The binder covered a largely helical face of a bacterial integrase catalytic domain-containing protein, where aromatic and methionine side chains lay beside a short stretch of strand, bordered by charged residues. All structures here were computer models, and the effects on binding were predicted from them rather than measured.

Target sequence: MKTVAASLRRQGLRAKASRRFRPVSYRKHGLPVSENLLKQDFYASGPNQKWVGDITYLRTGEGWLYLAVVIDLWSRSVIGWSMSSRMTAQLACDALQMALWRRKCPENVIVHTDRGGQYCSTDYQSLLKRHNLRGSMSARGCCYDNACAESFFHTLKVECIHGEDFVSREIMRTAVFNYIECDYNRWRRHSACGGLSPEQFENQSLA

Starting minibinder, 67 residues: MSERERRRRRIFRLVRFILDLALRDGNDDEENMVKYTKLMLKNLGFSDDEIEFAARVMRRLVRRYRQ

Structure prediction before any mutation:
């Protein structure tokens, strides 16, 4: 039985286990941050209006594998992703670059993330600027603006990874690729898409 | 068949899958498909030599597809 005082000091008065406010991305880095352009307005009337990016880590027998994703809030499609054994600015940049090529370099897209150092990096910010994208970051200490990305990571871990043995990063990379491109984007139904998958939702809207 | 040959056959199947994926995304430019393939293989952890092999395979497949 742990004391209430110790728990409050550890979590800063409130956030018992239900909050999990210790993602690596919220550690201090001192870099400039973008203001929050999303402001909890997750609605998008069409493609390439609002994208969200986030990073998670996946355990393998060879160590950690980091996964960055970019998701279009309109369709919930994962339109960019990257994987690396290192949590670097390049990880975030590669996911964004994939999304840009996949969507034919749209402009004026709001690209929303947390305040993680990878997203505050000069390389990532330069990529946003070169492509005329509007960087947006969640408020300090609040990460609920990224609920779409967190939901994706949860389903990936439950549907693809849980109960499986991933002895190498190579096996994990392949499984994640197949899940995103063969399963999630093509067949995973979302209430936000009227019960359609991301691909189905986008296809009916492009008529 | 050698391990190198097995990996190259795996890469060939992967590039064919990536071609299908790119066409579904409406990417029909050869150079964009090659760049997309290279980034995909980089993210899947392939070596630089394997990535360049995949790029050559993608160019060949795109040209045959359009004929």
């Amino acid at each position: 039985m742990k004391t209430v005082a110790a728990s409050l000091r550890r979590q800063g008065l409130r956030a018992k286990a239900s909050r999990r406010f210790r993602p690596v991305s919220y550690r201090k880095h001192g870099l400039p941050v973008s203001e929050n352009l999303l402001k909890q307005d997750f609605y998008a009337s069409g493609p390439n209006q609002k994208w969200v990016g986030d990073i998670t880590y996946l355990r393998t027998g060879e160590g950690w594998l980091y996964l960055a994703v970019v998701i279009d809030l309109w369709s919930r499609s994962v339109i960019g992703w990257s994987m690396s054994s290192r949590m670097t600015a390049q990880l975030a940049c590669d996911a964004l670059q994939m999304a840009l090529w996949r969507r034919k370099c749209p402009e004026n897209v709001i690209v929303h993330t947390d305040r993680g150092g990878q997203y505050c990096s000069t390389d990532y910010q330069s990529l946003l600027k070169r492509h005329n994208l509007r960087g947006s970051m969640s408020a300090r200490g609040c990460c609920y603006d990224n609920a779409c990305a967190e939901s994706f990571f949860h389903t990936l871990k439950v549907e693809c990874i849980h109960g499986e043995d991933f002895v190498s990063r190579e096996i994990m990379r392949t499984a994640v690729f197949n899940y995103i491109e063969c399963d999630y984007n093509r067949w995973r139904r979302h209430s936000a898409c009227g019960g359609l998958s991301p691909e189905q939702f986008e296809n009916q809207s492009l008529a | 068949m050698s391990e190198r040959e097995r990996r190259r056959r795996r890469i060939f199947r992967l590039v064919r899958f990536i071609l299908d994926l790119a066409l579904r995304d409406g990417n029909d430019d050869e150079e964009n498909m090659v760049k997309y393939t290279k980034l995909m293989l980089k993210n899947l952890g392939f070596s630089d030599d394997e990535i360049e092999f995949a790029a050559r395979v993608m160019r060949r497949l795109v040209r045959r597809y359009r004929q």

The binder's first helix ran across target Phe177 and Cys182, while its second covered Trp81, Met98 and Trp101. Each variant was built from and compared with the parent sequence, meaning the best design at that point.

Asn43Tyr and Leu44Val changed neighbors on the second helix. Asn43 had touched target Trp81 and Ser82 and hydrogen-bonded with Trp81 and Arg173, while Leu44 had rested against Trp81, Arg173 and Phe177. The calculation strongly disfavored the pair. No reliable binding pose emerged, so crowding by tyrosine and lost packing from valine were only possible explanations.

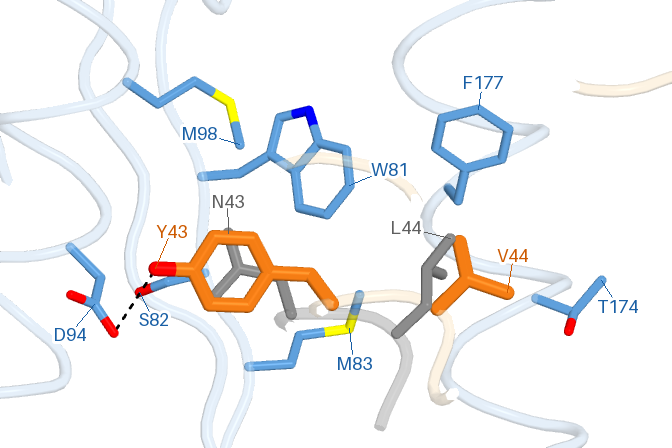
Asn43Tyr and Leu44Val near target Trp81, Ser82 and Phe177, with old side chains gray, new ones orange and target residues blue. These views use one predicted model apiece and draw its polar contacts as dashes; some don't hold up in repeat predictions, and the text doesn't count them.

Phe17Tyr added a hydroxyl to a first-helix ring that lay against target Phe177 and Cys182. It was predicted to be neutral, and phenylalanine stayed. Tyrosine kept that packing and hydrogen-bonded to the backbone of target Glu181, perhaps only repaying the cost of taking the hydroxyl out of water.

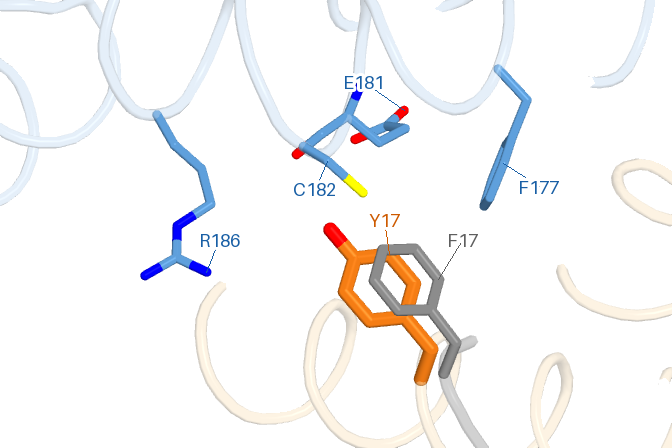
Phe17Tyr beside target Phe177, Glu181 and Cys182.

Arg24Phe replaced a first-helix arginine that touched target Arg186 and paired with Glu199, while Leu44Tyr altered the leucine against target Trp81, Arg173 and Phe177. This variant was expected to reduce affinity sharply. The binder could not be placed with confidence; the missing charge, the bulky tyrosine or both may have been responsible.

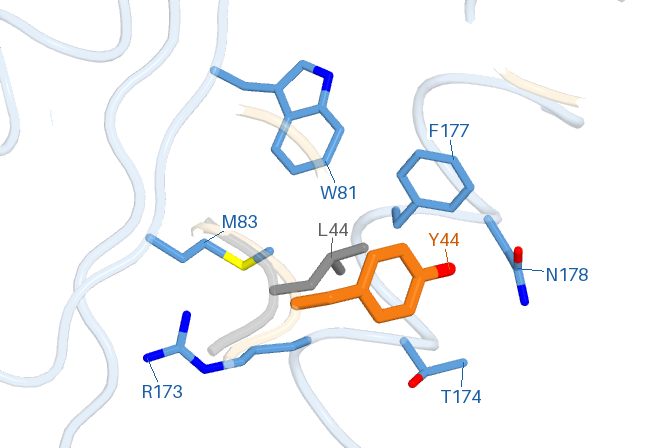
Leu44Tyr among target Trp81, Arg173 and Phe177.

Asn43Tyr with Leu44Phe put rings at adjacent positions that had both contacted target Trp81 and Arg173. The combination was predicted to be highly deleterious. It gave no dependable pose, possibly because this part of the site had too little room for the rings.

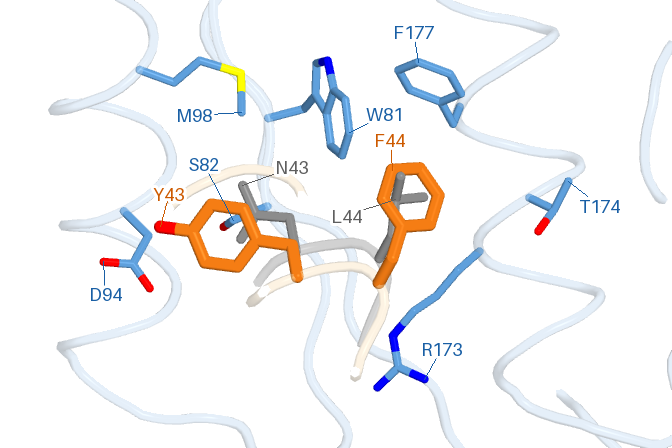
Asn43Tyr and Leu44Phe near target Trp81, Arg173 and Phe177.

Lys42Asn exchanged a second-helix lysine that formed a salt bridge with target Asp94. The edit was predicted to diminish binding. Asparagine only grazed target Asp94 and Arg173, and binder Leu39 lost contact with target Gln97. Lysine's reach and positive charge probably suited the aspartate better than a short, neutral amide did.

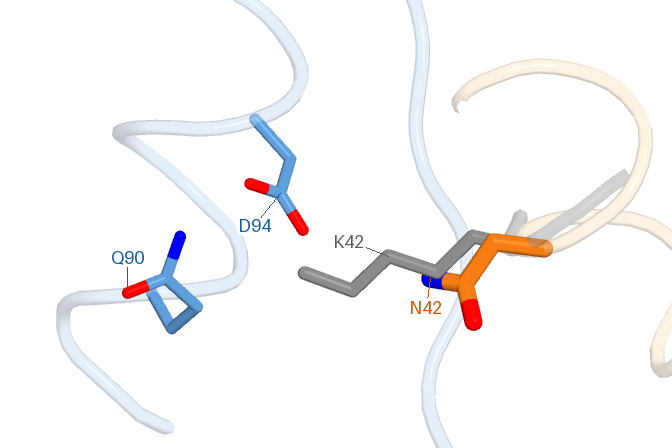
Lys42Asn with target Gln90 and Asp94.

Leu39Met and Met40Phe came together on the second helix, where Leu39 had touched target Asp94, Gln97, Met98 and Trp101, and Met40 had touched Trp81 and Met98. The calculation showed no clear preference, so the parent sequence stood. Met39 kept only Met98 and Trp101, whereas Phe40 added target Phe177 and Glu181. Gains may have offset losses, or both positions may simply have tolerated other hydrophobic residues.

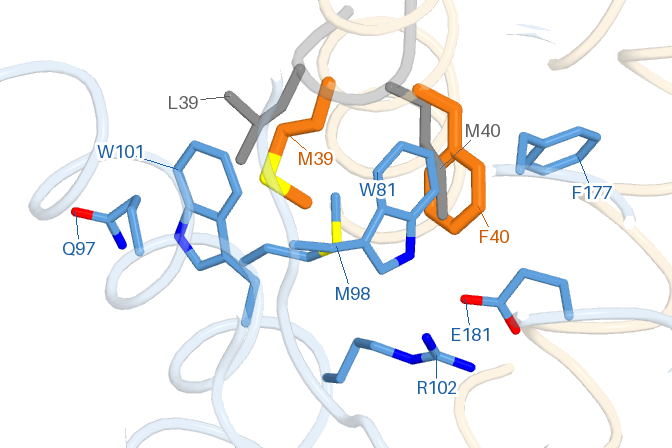
Met40Phe and Leu39Met against target Trp81, Met98, Trp101 and Phe177.

Asn43Val put a small hydrophobic group in place of the amide that lay on target Trp81 and Ser82 and bonded to the Trp81 backbone. It was predicted to boost binding and entered the parent sequence. Valine gave up that bond but kept the packing, reached target Met83 and retained the hydrogen bond from its own backbone to target Arg173. Compact nonpolar contact was apparently worth more here than the amide's bond.

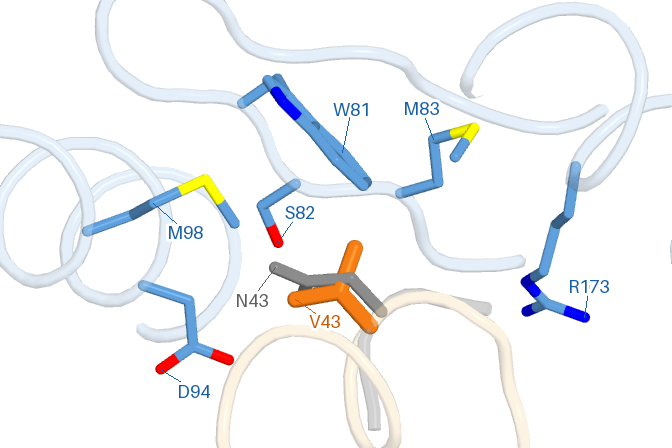
Asn43Val beside target Trp81, Ser82 and Met83.

Leu39Gln and Met40Lys brought polar side chains to positions whose contacts had included target Trp81, Met98, Trp101 and Phe177. Affinity was expected to fall steeply. No trustworthy pose was found. Since hydrophobic replacements had been tolerated at the same positions, the likely cost was burying an amide and a charge against a greasy surface.

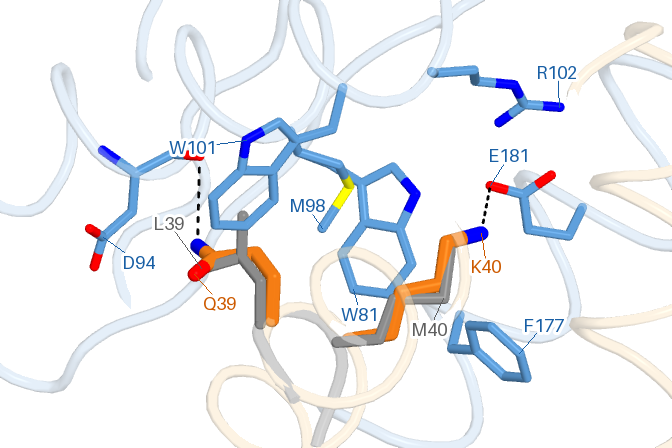
Met40Lys and Leu39Gln near target Trp81, Met98 and Trp101.

Asp25Tyr changed the first-helix salt-bridge partner of target Arg102, and Gly45Tyr changed a loop residue that just brushed target Arg173. The variant was heavily disfavored by the calculation. With the pose uncertain, contacts could not explain this, though the charge pair may have mattered, and loop glycines often adopt backbone angles that other residues resist.

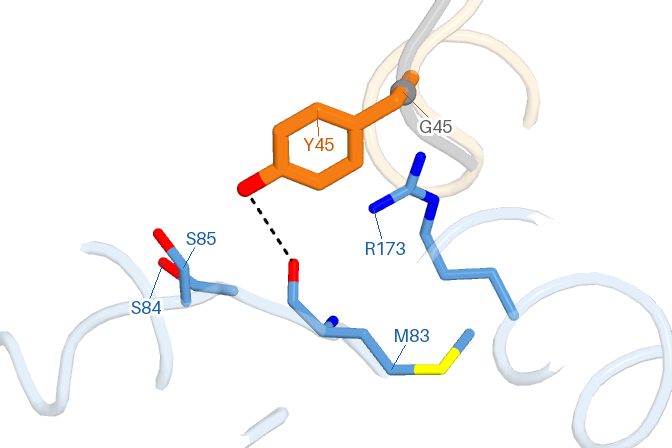
Gly45Tyr near target Met83, Ser84, Ser85 and Arg173.

Asn27Gln lengthened a loop residue that hydrogen-bonded to the backbone of target Trp101, and Lys35Asn shortened a second-helix residue lying on the same tryptophan. Together they were predicted to be beneficial, and both were carried forward. Gln27 bonded to the backbones of target Trp101 and Arg102, and Asn35 still touched Trp101, although binder Arg7 lost its salt bridge to target Glu170. Glutamine's reach may have helped, but neither edit was tested alone.

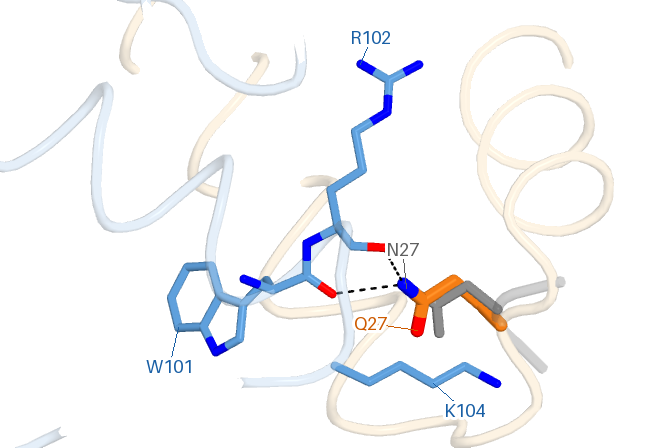
Asn27Gln with target Trp101, Arg102 and Lys104.

Arg10Lys swapped positive side chains at a first-helix position paired with target Glu170. Predicted binding was essentially unchanged, and the edit was not kept. Lysine preserved the salt bridge, binder Arg7 regained its own, and binder Phe17 touched target Arg186. Either positive residue seemed to serve.

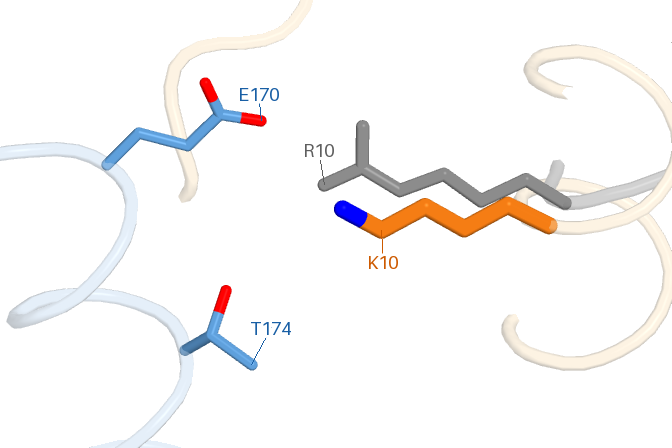
Arg10Lys beside target Glu170 and Thr174.

Arg24Tyr replaced the arginine that sat near target Arg186 and paired with Glu199, while Gly26Glu altered a loop residue whose backbone bonded to target Lys104. The pair was predicted to diminish binding greatly. Tyr24 touched Glu199 and hydrogen-bonded to target Asn203, Glu26 kept the backbone bond, and binder Arg7 again paired with target Glu170. Losing the Glu199 salt bridge or glycine's flexibility may have hurt, but the contacts did not clearly account for so large a drop.

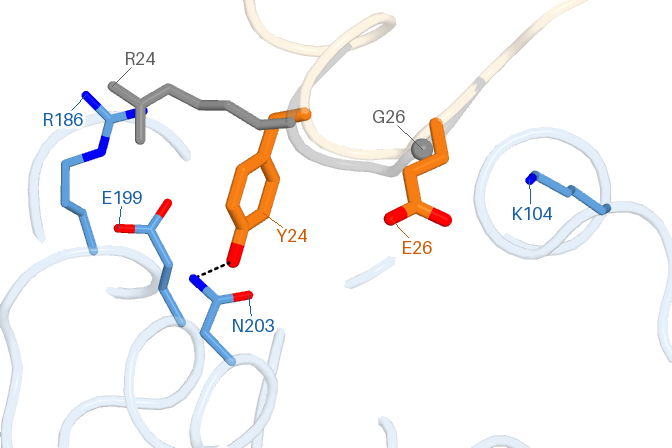
Arg24Tyr and Gly26Glu with target Lys104, Arg186, Glu199 and Asn203.

Leu21Trp enlarged a first-helix residue resting on target Glu181, and Val43Met lengthened the one on target Trp81, Ser82 and Met83. This was predicted to be severely deleterious. Trp21 added contact with target Arg102 and a hydrogen bond to Glu181, while Met43 traded Met83 for Asp94. Binder Phe17, Met40 and Leu44 lost contact with target Glu181, Met98 and Trp81, respectively, suggesting that the added bulk disturbed the surrounding fit.

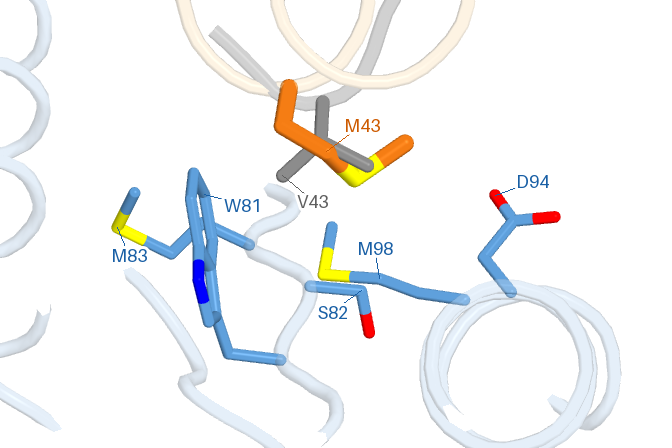
Val43Met among target Trp81, Ser82, Met83 and Asp94.

Leu14Trp placed a large ring where a first-helix leucine had met target Phe177. It was expected to reduce affinity. Tryptophan touched target Thr174 as well as Phe177, but binder Leu44 came away from target Trp81 and Arg173. The ring may have propped the second helix off its site.

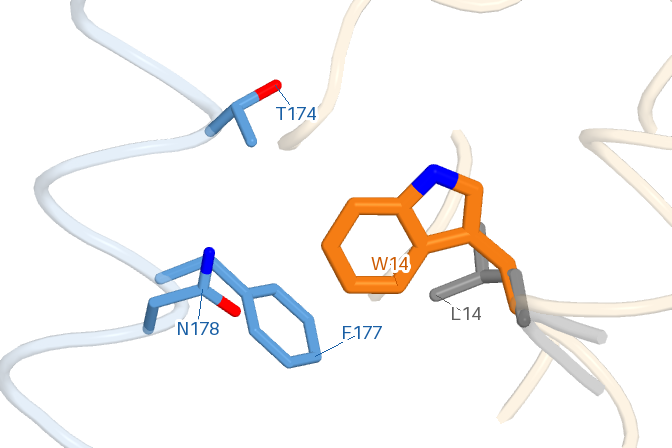
Leu14Trp beside target Thr174, Phe177 and Asn178.

Gln27Met changed the loop amide bonded to the backbones of target Trp101 and Arg102, and Leu44Val trimmed the leucine on target Trp81, Arg173 and Phe177. The calculation disfavored this variant. Met27 touched the same residues without hydrogen bonds, Val44 no longer reached Arg173, and binder Asn32 lost its bond to the Trp101 backbone. Any of these losses could have outweighed a new contact between binder Met40 and target Glu181.

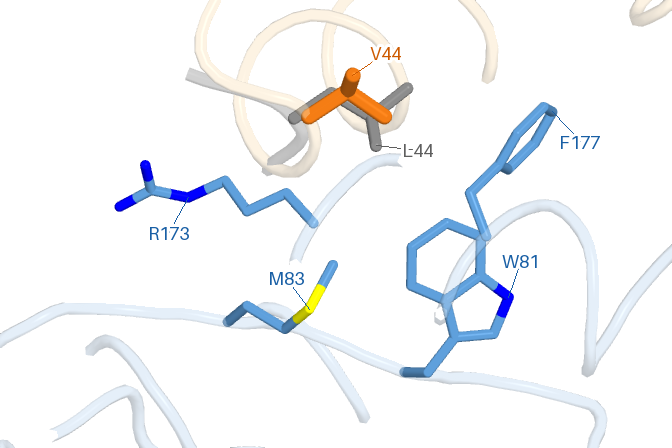
Leu44Val among target Trp81, Arg173 and Phe177.

Asn32Ile and Tyr36Leu both lay on the second helix. Asn32 had touched target Trp101 and bonded to its backbone, while Tyr36 had lain on target Met98 and Arg102, hydrogen-bonding to the latter. The pair was expected to enhance affinity and was kept. Ile32 stayed on Trp101, and Leu36 contacted Met98, Trp101 and Arg102. Binder Arg7, Phe17 and Leu21 gained contacts with target Glu170, Arg186 and Arg102, respectively, while binder Gln27 lost its bond to Arg102. Nonpolar coverage around the tryptophan probably outweighed the lost hydrogen bonds, though the share of each edit was unknown.

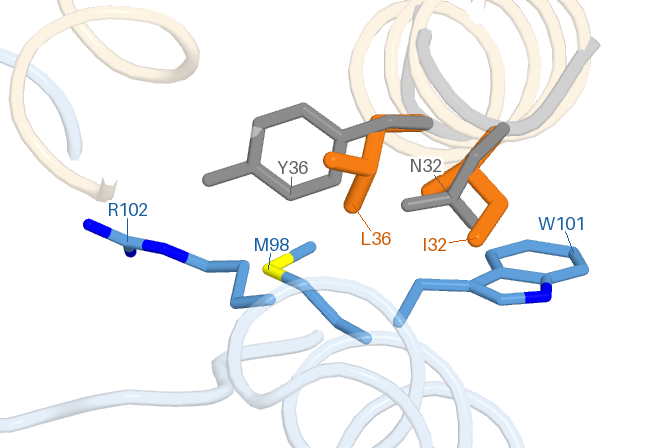
Tyr36Leu and Asn32Ile against target Met98, Trp101 and Arg102.

That variant was the best overall, carrying Asn27Gln, Asn32Ile, Lys35Asn, Tyr36Leu and Asn43Val, and the calculation favored it over the start by a wide margin, with a confidently modelled interface.

Final sequence: MSERERRRRRIFRLVRFILDLALRDGQDDEEIMVNLTKLMLKVLGFSDDEIEFAARVMRRLVRRYRQ

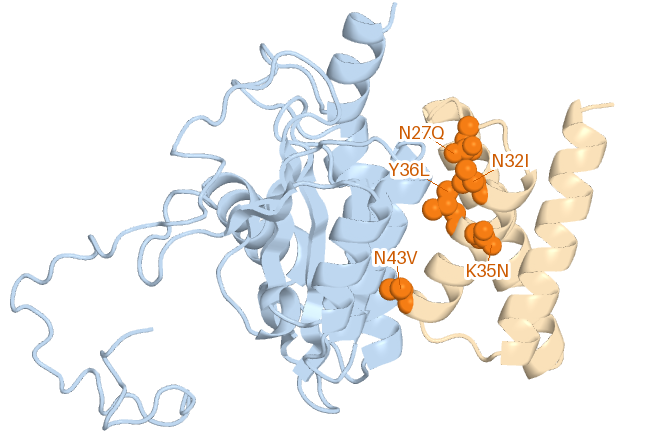
The final complex, with the target pale blue, the binder pale orange and side chains that differ from the start as orange spheres.

Overall, the predictions favored a binder with a hydrophobic center: Ile32, Leu36, Leu39 and Met40 over the target's Met98 and Trp101 patch, compact Val43 against its strand, and Leu14, Phe17 and Leu44 around its Phe177. Tyrosine was tolerated at binder position 17, as were methionine and phenylalanine together at 39 and 40. At the rim, the favored design offered Gln27 to the target backbone and matched charges, with a positive residue at 10 for target Glu170, Lys42 for Asp94, Arg24 for Glu199, Asp20 for Arg186 and Asp25 for Arg102.

Single edits argued against tryptophan at binder position 14 and asparagine at 42. With less certainty, since the edits came in pairs, the predictions also favored avoiding polar residues at 39 and 40, long or aromatic ones at 43, aromatics at 21, 24 and 25, and replacement of Leu44 or the loop glycines at 26 and 45.